# Nanobody edits against archaemetzincin

The target is archaemetzincin from unclassified Candidatus Bathyarchaeota.

Target sequence: MIVSVVPVGKVEESILKCVGEALSSAFPRTSYTILGEEVPIPRRAYNPFRRQYRAGLILTRILEVAEALGVDRALGVLDVDIYAPRMNFIFGEAQCPGRAALISLYRLRPEFYGFPRDMRLLKERAVKEAIHEIGHTLGLGHCSNPKCVMAFSLHIGMTDRKHPKFCEACRLEVEKRIREVP

Starting nanobody, numbered sequentially: QVQLQESGGGLVQAGGSLRLSCAASGRTSSIKAVGWFRQAPGKEREFVATISWSSDFAYYTDSVKGRFTISRDNAKNTVYLQMNSLKPDDTAVYYCAARRSTRGLPTDPEKYDYWGQGTQVTVSS

Backbone model:
């Protein structure tokens, strides 16, 4: 499986690399590339009343990137605040199953919660959300084990408690689904 | 069937500009992307740029980034390659190609189903 890590807007290169390396480690027979050019955030995704971007519209763009590059998956990495319908915010979104996923660093940053900048913690959080969303692209749902990377994160504390690893059941499902990738 | 017709090639001095056109006709609804390739004498055909047929996403080989721009006019079923700051090393026959699949690298000529006849670009020093 080939995953393209796609900067959507401006994103620190070290985070893109960290996420890509973690994806190749977490998923069997998986390699990554980093798109060398940033993809602009679609202007029509912005909601000025919420001061947030609609994730589904950005996800459509990421699918177009995956198709154009001919890769199995594209993971968009953003640094703007995103939402989905009936949600105040989300950390990421994915097709389940599909070829496109995204994560947003905006609410993963310690600064958002009033803490000093901490790049190590940001990278740890980003890795967990990236693995989670790519897991969805393989057709995995949410896991009831709160330590599994596929556990749903309602808030940052849930992300911080879960591991950047699948539980045994989810790991076996990933191995099965990876064999089905063309 | 899809037919592709290139135009706009010619002789230009180094540092000059040319605009290539690739007009598509026939069953153009089957096209997913258009690519430009080039072939210099004694060399293999190499990838230059690609653009999605339904979006404005474009991808370039490193040697042309910042100098070449691929674009699309849906009303005319035409793809353009604007070539600026041309160098003698850009001398080649330029081919447009169309693909029906979104699987496999856009740099692989074997992923393209339809090919134009080619247009000569010659850059003098």
């Amino acid at each position: 499986m080939i995953v393209s890590v796609v900067p959507v807007g401006k994103v620190e290169e070290s985070i893109l690399k960290c996420v890509g390396e973690a994806l190749s480690s977490a998923f069997p027979r998986t390699s990554y590339t980093i798109l060398g050019e940033e993809v602009p955030i679609p202007r029509r995704a912005y909601n000025p009343f919420r001061r947030q971007y609609r994730a589904g519209l950005i996800l459509t763009r990421i699918l177009e990137v995956a198709e154009a590059l001919g890769v199995d998956r594209a993971l968009g990495v953003l640094d703007v605040d995103i939402y989905a319908p009936r949600m105040n915010f989300i950390f990421g979104e994915a097709q389940c199953p599909g070829r496109a996923a995204l994560i947003s660093l905006y609410r993963l940053r310690p600064e958002f919660y009033g803490f000093p900048r901490d790049m190590r913690l940001l990278k740890e959080r980003a890795v967990k959300e990236a693995i989670h969303e790519i897991g969805h692209t393989l057709g995995l749902g949410h896991c009831s084990n709160p330590k599994c990377v596929m556990a749903f994160s309602l808030h940052i504390g849930m992300t911080d408690r879960k591991h950047p690893k699948f539980c045994e059941a989810c790991r076996l499902e990933v191995e099965k689904r990876i064999r089905e990738v063309p | 069937q899809v037919q592709l017709q290139e135009s706009g090639g010619g002789l230009v001095q180094a540092g000059g500009s040319l605009r290539l056109s690739c007009a598509a006709s026939g069953r153009t609804s089957s096209i997913k992307a258009v690519g430009w390739f080039r072939q210099a004498p004694g060399k293999e055909r190499e990838f230059v740029a690609t653009i999605s047929w339904s979006s404005d996403f474009a991808y370039y080989t490193d040697s042309v980034k910042g100098r070449f721009t691929i674009s699309r006019d849906n009303a005319k079923n035409t793809v353009y390659l604007q070539m600026n700051s041309l160098k003698p090393d850009d001398t080649a026959v330029y081919y447009c190609a169309a693909r029906r699949s979104t699987r496999g690298l856009p740099t692989d000529p074997e992923k393209y189903d339809y090919w134009g006849q080619g247009t000569q670009v010659t850059v003098s020093s």

All structures and binding outcomes here come from computation, not from experiment.

## Arg103Tyr + Pro106Met

Q: How does Arg103Tyr + Pro106Met, in the nanobody's CDR3, compare with the starting baseline?

A: Predicted binding is improved, and this mutant becomes the baseline. Arg103 formed a salt bridge with target Asp72 but lay against the like-charged target Arg99. Tyr103 gives up the bridge and packs against target Arg99 and Pro182, plausibly relieving repulsion. Met106 retains proline's contact with target Leu69 and adds a backbone hydrogen bond to it, perhaps through the NH that proline lacks. Neither edit can be credited alone.

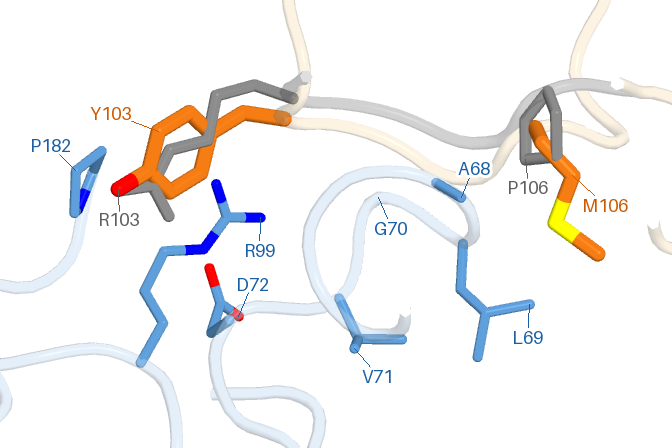
Arg103Tyr + Pro106Met near target Leu69, Asp72, Arg99 and Pro182, with old side chains gray, new ones orange and target residues blue. Each close-up shows one of several predicted models, with close polar atoms joined by dashes; the text counts only contacts that most of the models share.

## Ser55Met + Tyr59Arg

Q: What does Ser55Met + Tyr59Arg do in CDR2?

A: It is expected to hurt greatly, and no reliable binding pose emerges. Ser55 rested against target Glu64, and Tyr59 against target Leu35 and Leu69. A charge may suit those leucines poorly, or methionine may be too bulky.

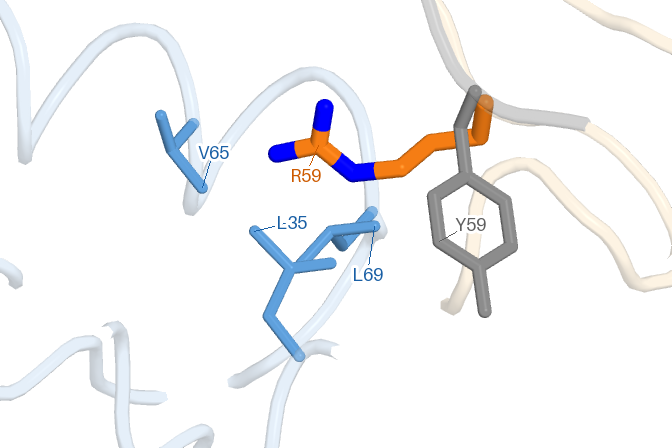
Tyr59Arg overlaid on the baseline pose, with target Leu35, Val65 and Leu69.

## Ser52Leu

Q: How does Ser52Leu, in CDR2, fare?

A: It is inferior by the score. Ser52 had no consistent contact, whereas Leu52 reaches target Glu64, Glu67 and Ala68, and binder Met106 gains target Ala68. However, binder Phe57 loses target Leu69 and binder Tyr59 loses target Leu35. The added bulk seems to displace more valuable aromatic packing.

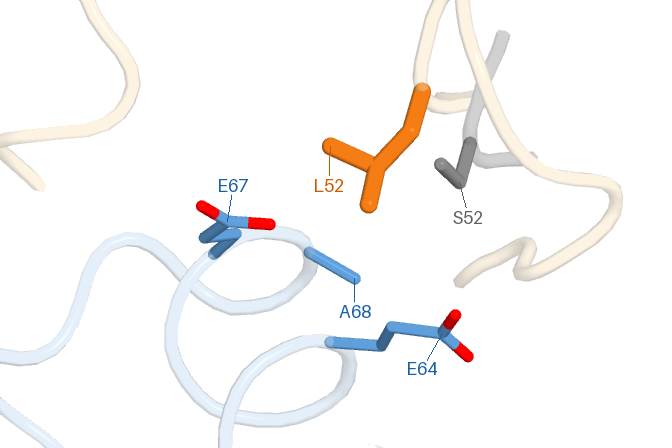
Ser52Leu with target Glu64, Glu67 and Ala68.

## Ser55Pro

Q: What follows from Ser55Pro in CDR2?

A: Predicted binding is sharply reduced. Serine lay against target Glu64, but with proline the nanobody's placement is uncertain. The rigid ring may distort the loop.

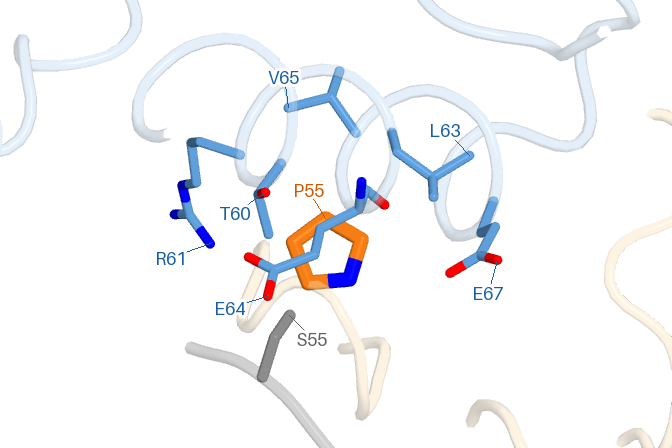
Ser55Pro overlaid on the baseline pose, with target Arg61, Glu64 and Val65.

## Thr102Tyr

Q: What is the effect of Thr102Tyr in CDR3?

A: The mutant is expected to be a much weaker binder, with no dependable pose. Thr102 packed against target Glu67 and hydrogen-bonded to target Arg99 through both backbone and side chain. Tyrosine is probably too large to reproduce that arrangement.

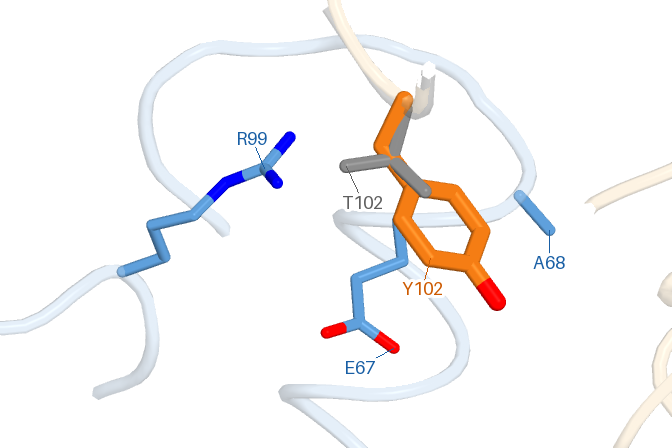
Thr102Tyr overlaid on the baseline pose, with target Glu67, Ala68 and Arg99.

## Phe57Trp

Q: How does Phe57Trp, in CDR2, compare?

A: It is expected to hurt. Phe57 lay along a target helix, touching Arg61, Val65, Ala68 and Leu69. Trp57 keeps the first three but loses Leu69, suggesting that the larger ring fits this mostly nonpolar patch less well.

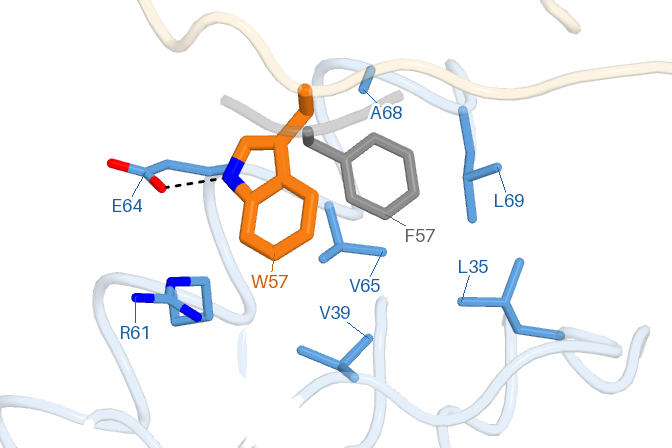
Phe57Trp with target Arg61, Val65, Ala68 and Leu69.

## Thr102Pro + Tyr103Arg

Q: What happens with Thr102Pro + Tyr103Arg in CDR3?

A: The mutant is far inferior by the score, and its pose is unresolved. Proline removes the hydroxyl that bonded to target Arg99. Arginine replaces the ring that packed against target Arg99 and Pro182 with a positive charge. Either could be responsible.

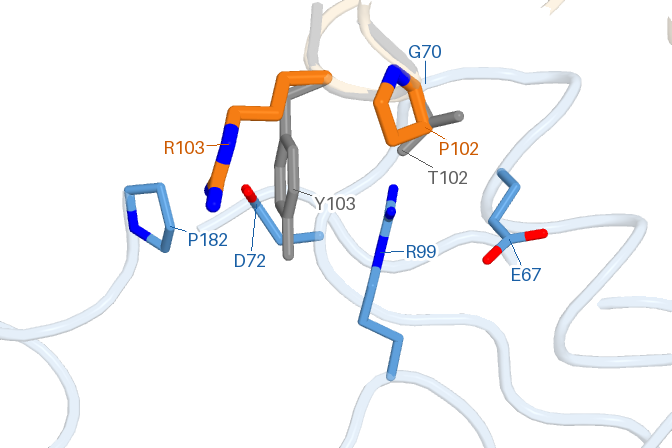
Thr102Pro + Tyr103Arg overlaid on the baseline pose, with target Glu67, Asp72, Arg99 and Pro182.

## Ser55His + Gly104Gln

Q: What about Ser55His + Gly104Gln, spanning CDR2 and CDR3?

A: Predicted binding is greatly reduced, and the complex cannot be modelled with confidence. Gly104 made a backbone-to-backbone hydrogen bond with target Gly70, a close approach that a side chain might obstruct. Histidine could equally crowd target Glu64, where Ser55 sat.

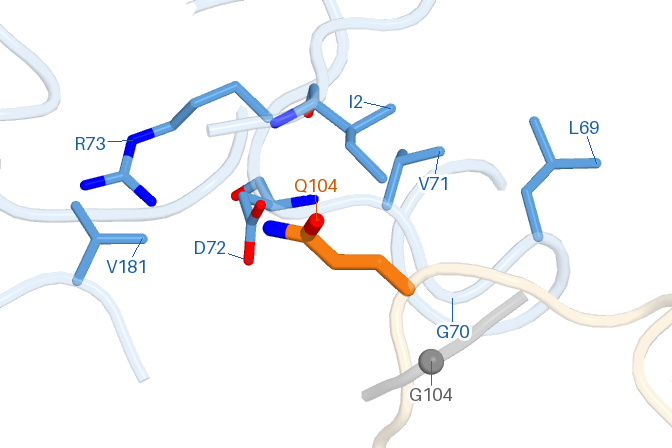
Gly104Gln overlaid on the baseline pose, with target Leu69, Gly70, Val71 and Asp72.

## Ser55Thr + Phe57Tyr

Q: How does CDR2 respond to Ser55Thr + Phe57Tyr?

A: This mutant is expected to be a weaker binder. Thr55 touches target Glu64 as serine did. Tyr57 keeps target Val65 and Ala68 but loses Arg61 and Leu69. Its hydroxyl may shift the ring, although threonine's extra methyl could also contribute.

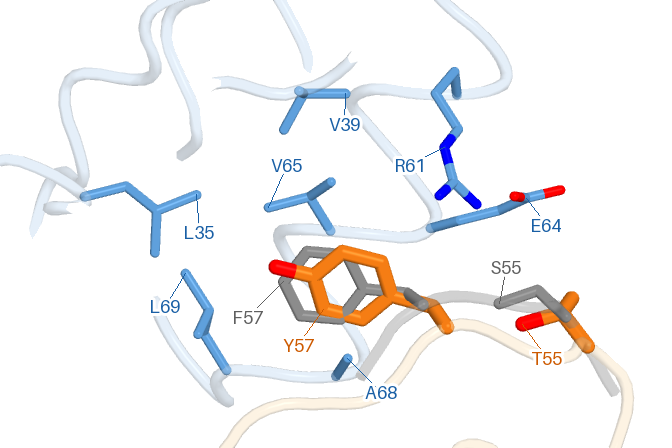
Ser55Thr + Phe57Tyr with target Arg61, Glu64, Val65, Ala68 and Leu69.

## Tyr59Trp

Q: What does Tyr59Trp do in CDR2?

A: It is expected to hurt badly. Tyr59 spanned target Leu35 and Leu69, while Trp59 keeps Leu35 and trades Leu69 for Glu37. An acidic residue is likely a poorer partner than leucine for a hydrophobic ring.

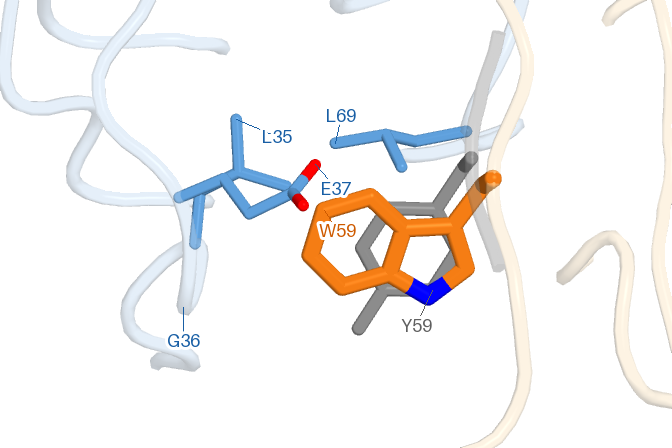
Tyr59Trp with target Leu35, Glu37 and Leu69.

## Phe57Asn

Q: How does Phe57Asn, in CDR2, fare?

A: It is much inferior by the score and yields no trustworthy pose. Small, polar asparagine presumably cannot replace the ring's packing against target Arg61, Val65, Ala68 and Leu69.

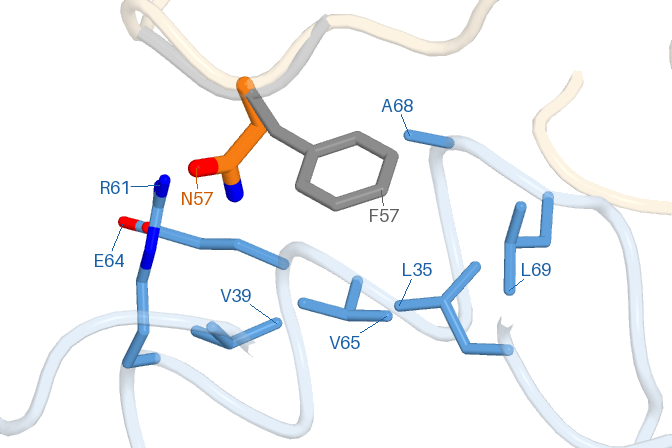
Phe57Asn overlaid on the baseline pose, with target Arg61, Val65, Ala68 and Leu69.

## Met106Ala

Q: What follows from Met106Ala in CDR3?

A: Predicted binding is greatly improved, and this mutant is the new baseline. Like methionine, Ala106 packs against target Leu69 and shares a backbone hydrogen bond with it, so its contacts do not explain the gain. Perhaps a methyl group suffices here, with less crowding.

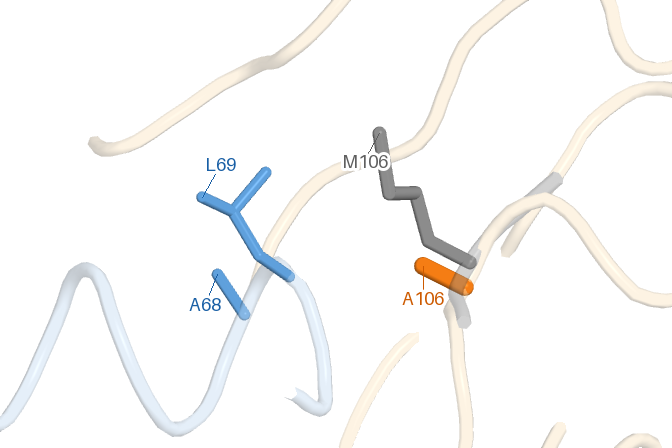
Met106Ala with target Ala68 and Leu69.

## Thr102Ser

Q: What is the effect of Thr102Ser in CDR3?

A: Predicted binding is essentially unchanged, and the baseline keeps threonine. Ser102 preserves the packing against target Glu67 and both hydrogen bonds to target Arg99, so threonine's methyl appears dispensable.

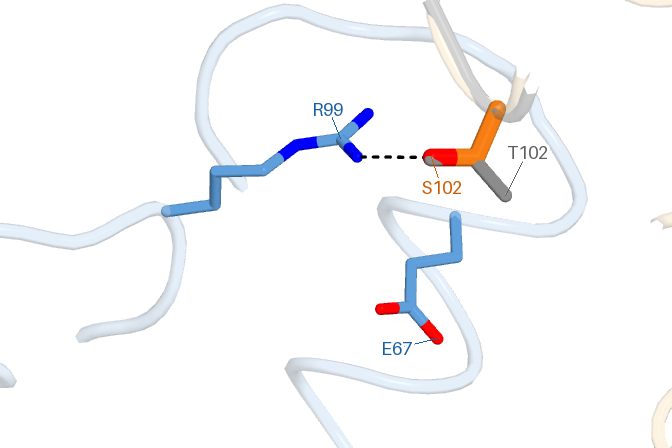
Thr102Ser with target Glu67 and Arg99.

## Ser55Asn + Phe57Trp

Q: How does Ser55Asn + Phe57Trp, in CDR2, compare?

A: The mutant is expected to be a far weaker binder. Asn55 still touches target Glu64. Trp57 keeps the baseline ring's contacts with target Leu35, Val65, Ala68 and Leu69 but loses Arg61, and binder Asp56 loses its salt bridge to that arginine. Tryptophan alone was unfavorable on the earlier baseline, so asparagine's share is unclear.

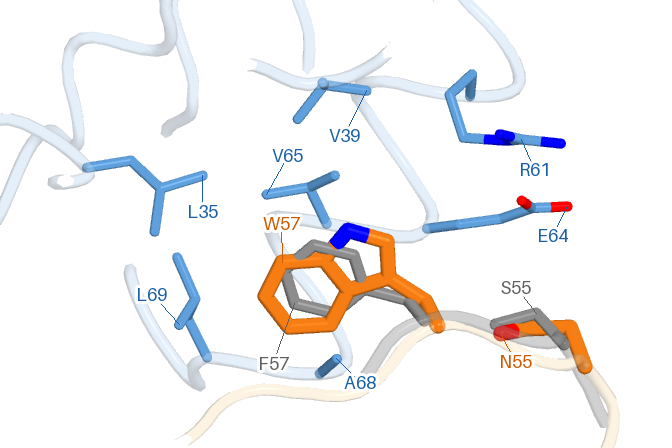
Ser55Asn + Phe57Trp with target Leu35, Arg61, Glu64, Val65 and Leu69.

## Thr102Ala

Q: What happens with Thr102Ala in CDR3?

A: Predicted binding is reduced. Ala102 retains the packing against target Glu67 and the backbone hydrogen bond to target Arg99, but the side-chain bond is gone. Since serine was tolerated and tyrosine was not, a hydroxyl on a short side chain seems to matter.

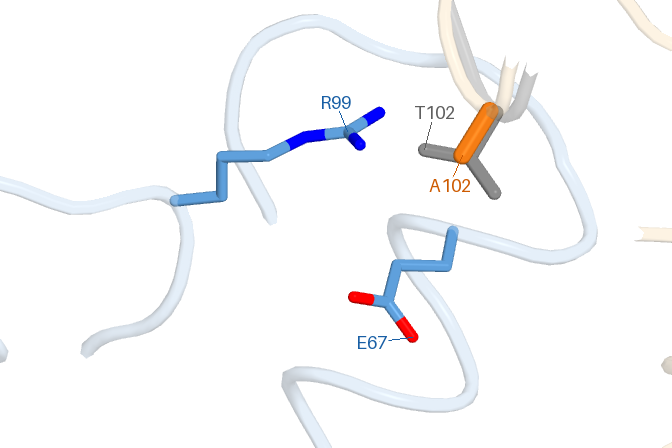
Thr102Ala with target Glu67 and Arg99.

## Ser55Leu

Q: What does Ser55Leu do in CDR2?

A: It is expected to hurt severely. Leu55 still touches target Glu64, but binder Asp56 loses its salt bridge with target Arg61, and binder Phe57 loses contact with that arginine. The binder's own Arg99 also loses its hydrogen bond to the target Glu67 backbone. Extra bulk may push the nanobody off the helix.

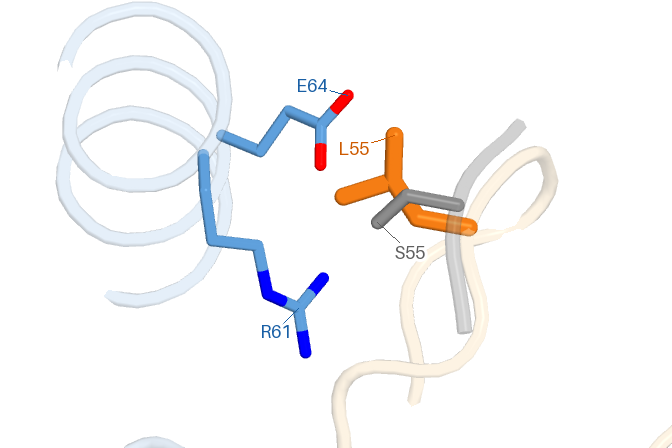
Ser55Leu with target Arg61 and Glu64.

## The resulting design

The best design overall carries Arg103Tyr + Pro106Ala. It is expected to be a much stronger binder than the starting nanobody, and its interface is modelled with confidence.

Final sequence: QVQLQESGGGLVQAGGSLRLSCAASGRTSSIKAVGWFRQAPGKEREFVATISWSSDFAYYTDSVKGRFTISRDNAKNTVYLQMNSLKPDDTAVYYCAARRSTYGLATDPEKYDYWGQGTQVTVSS

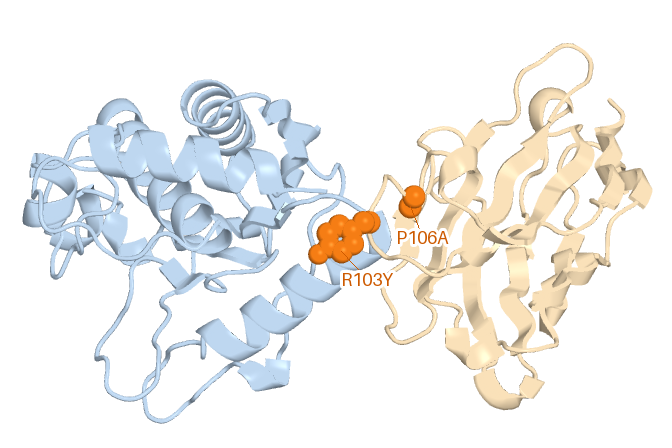
The whole final complex, with the target pale blue, the nanobody pale orange and the side chains at 103 and 106 as orange spheres.

## What this target wants

The predictions favor a close fit along the target helix from Arg61 to Leu69 and its neighboring loops.

In CDR2, they favor binder Phe57 and Tyr59 over the nonpolar patch formed by target Leu35, Val65, Ala68 and Leu69, with binder Asp56 pairing with target Arg61. Serine is preferred at binder positions 52 and 55; every mutant that altered 55 fared worse, though often with a second edit.

In CDR3, they favor threonine or serine at 102 to hydrogen-bond with target Arg99, and alanine at 106 for a backbone bond and compact packing with target Leu69. Tyr103 against target Arg99 and Pro182 and Gly104 beside target Gly70 also look suitable, though neither was tested alone. Binder Arg99, bonding to the backbone of target Glu67 and Ala68, and binder Leu105, against target Ile2, complete the modelled interface but were never varied.

The predictions argue against added bulk at 52, 55, 102 or 106, proline at 55, tryptophan at 57 or 59, a small polar residue at 57, and removing the hydroxyl at 102.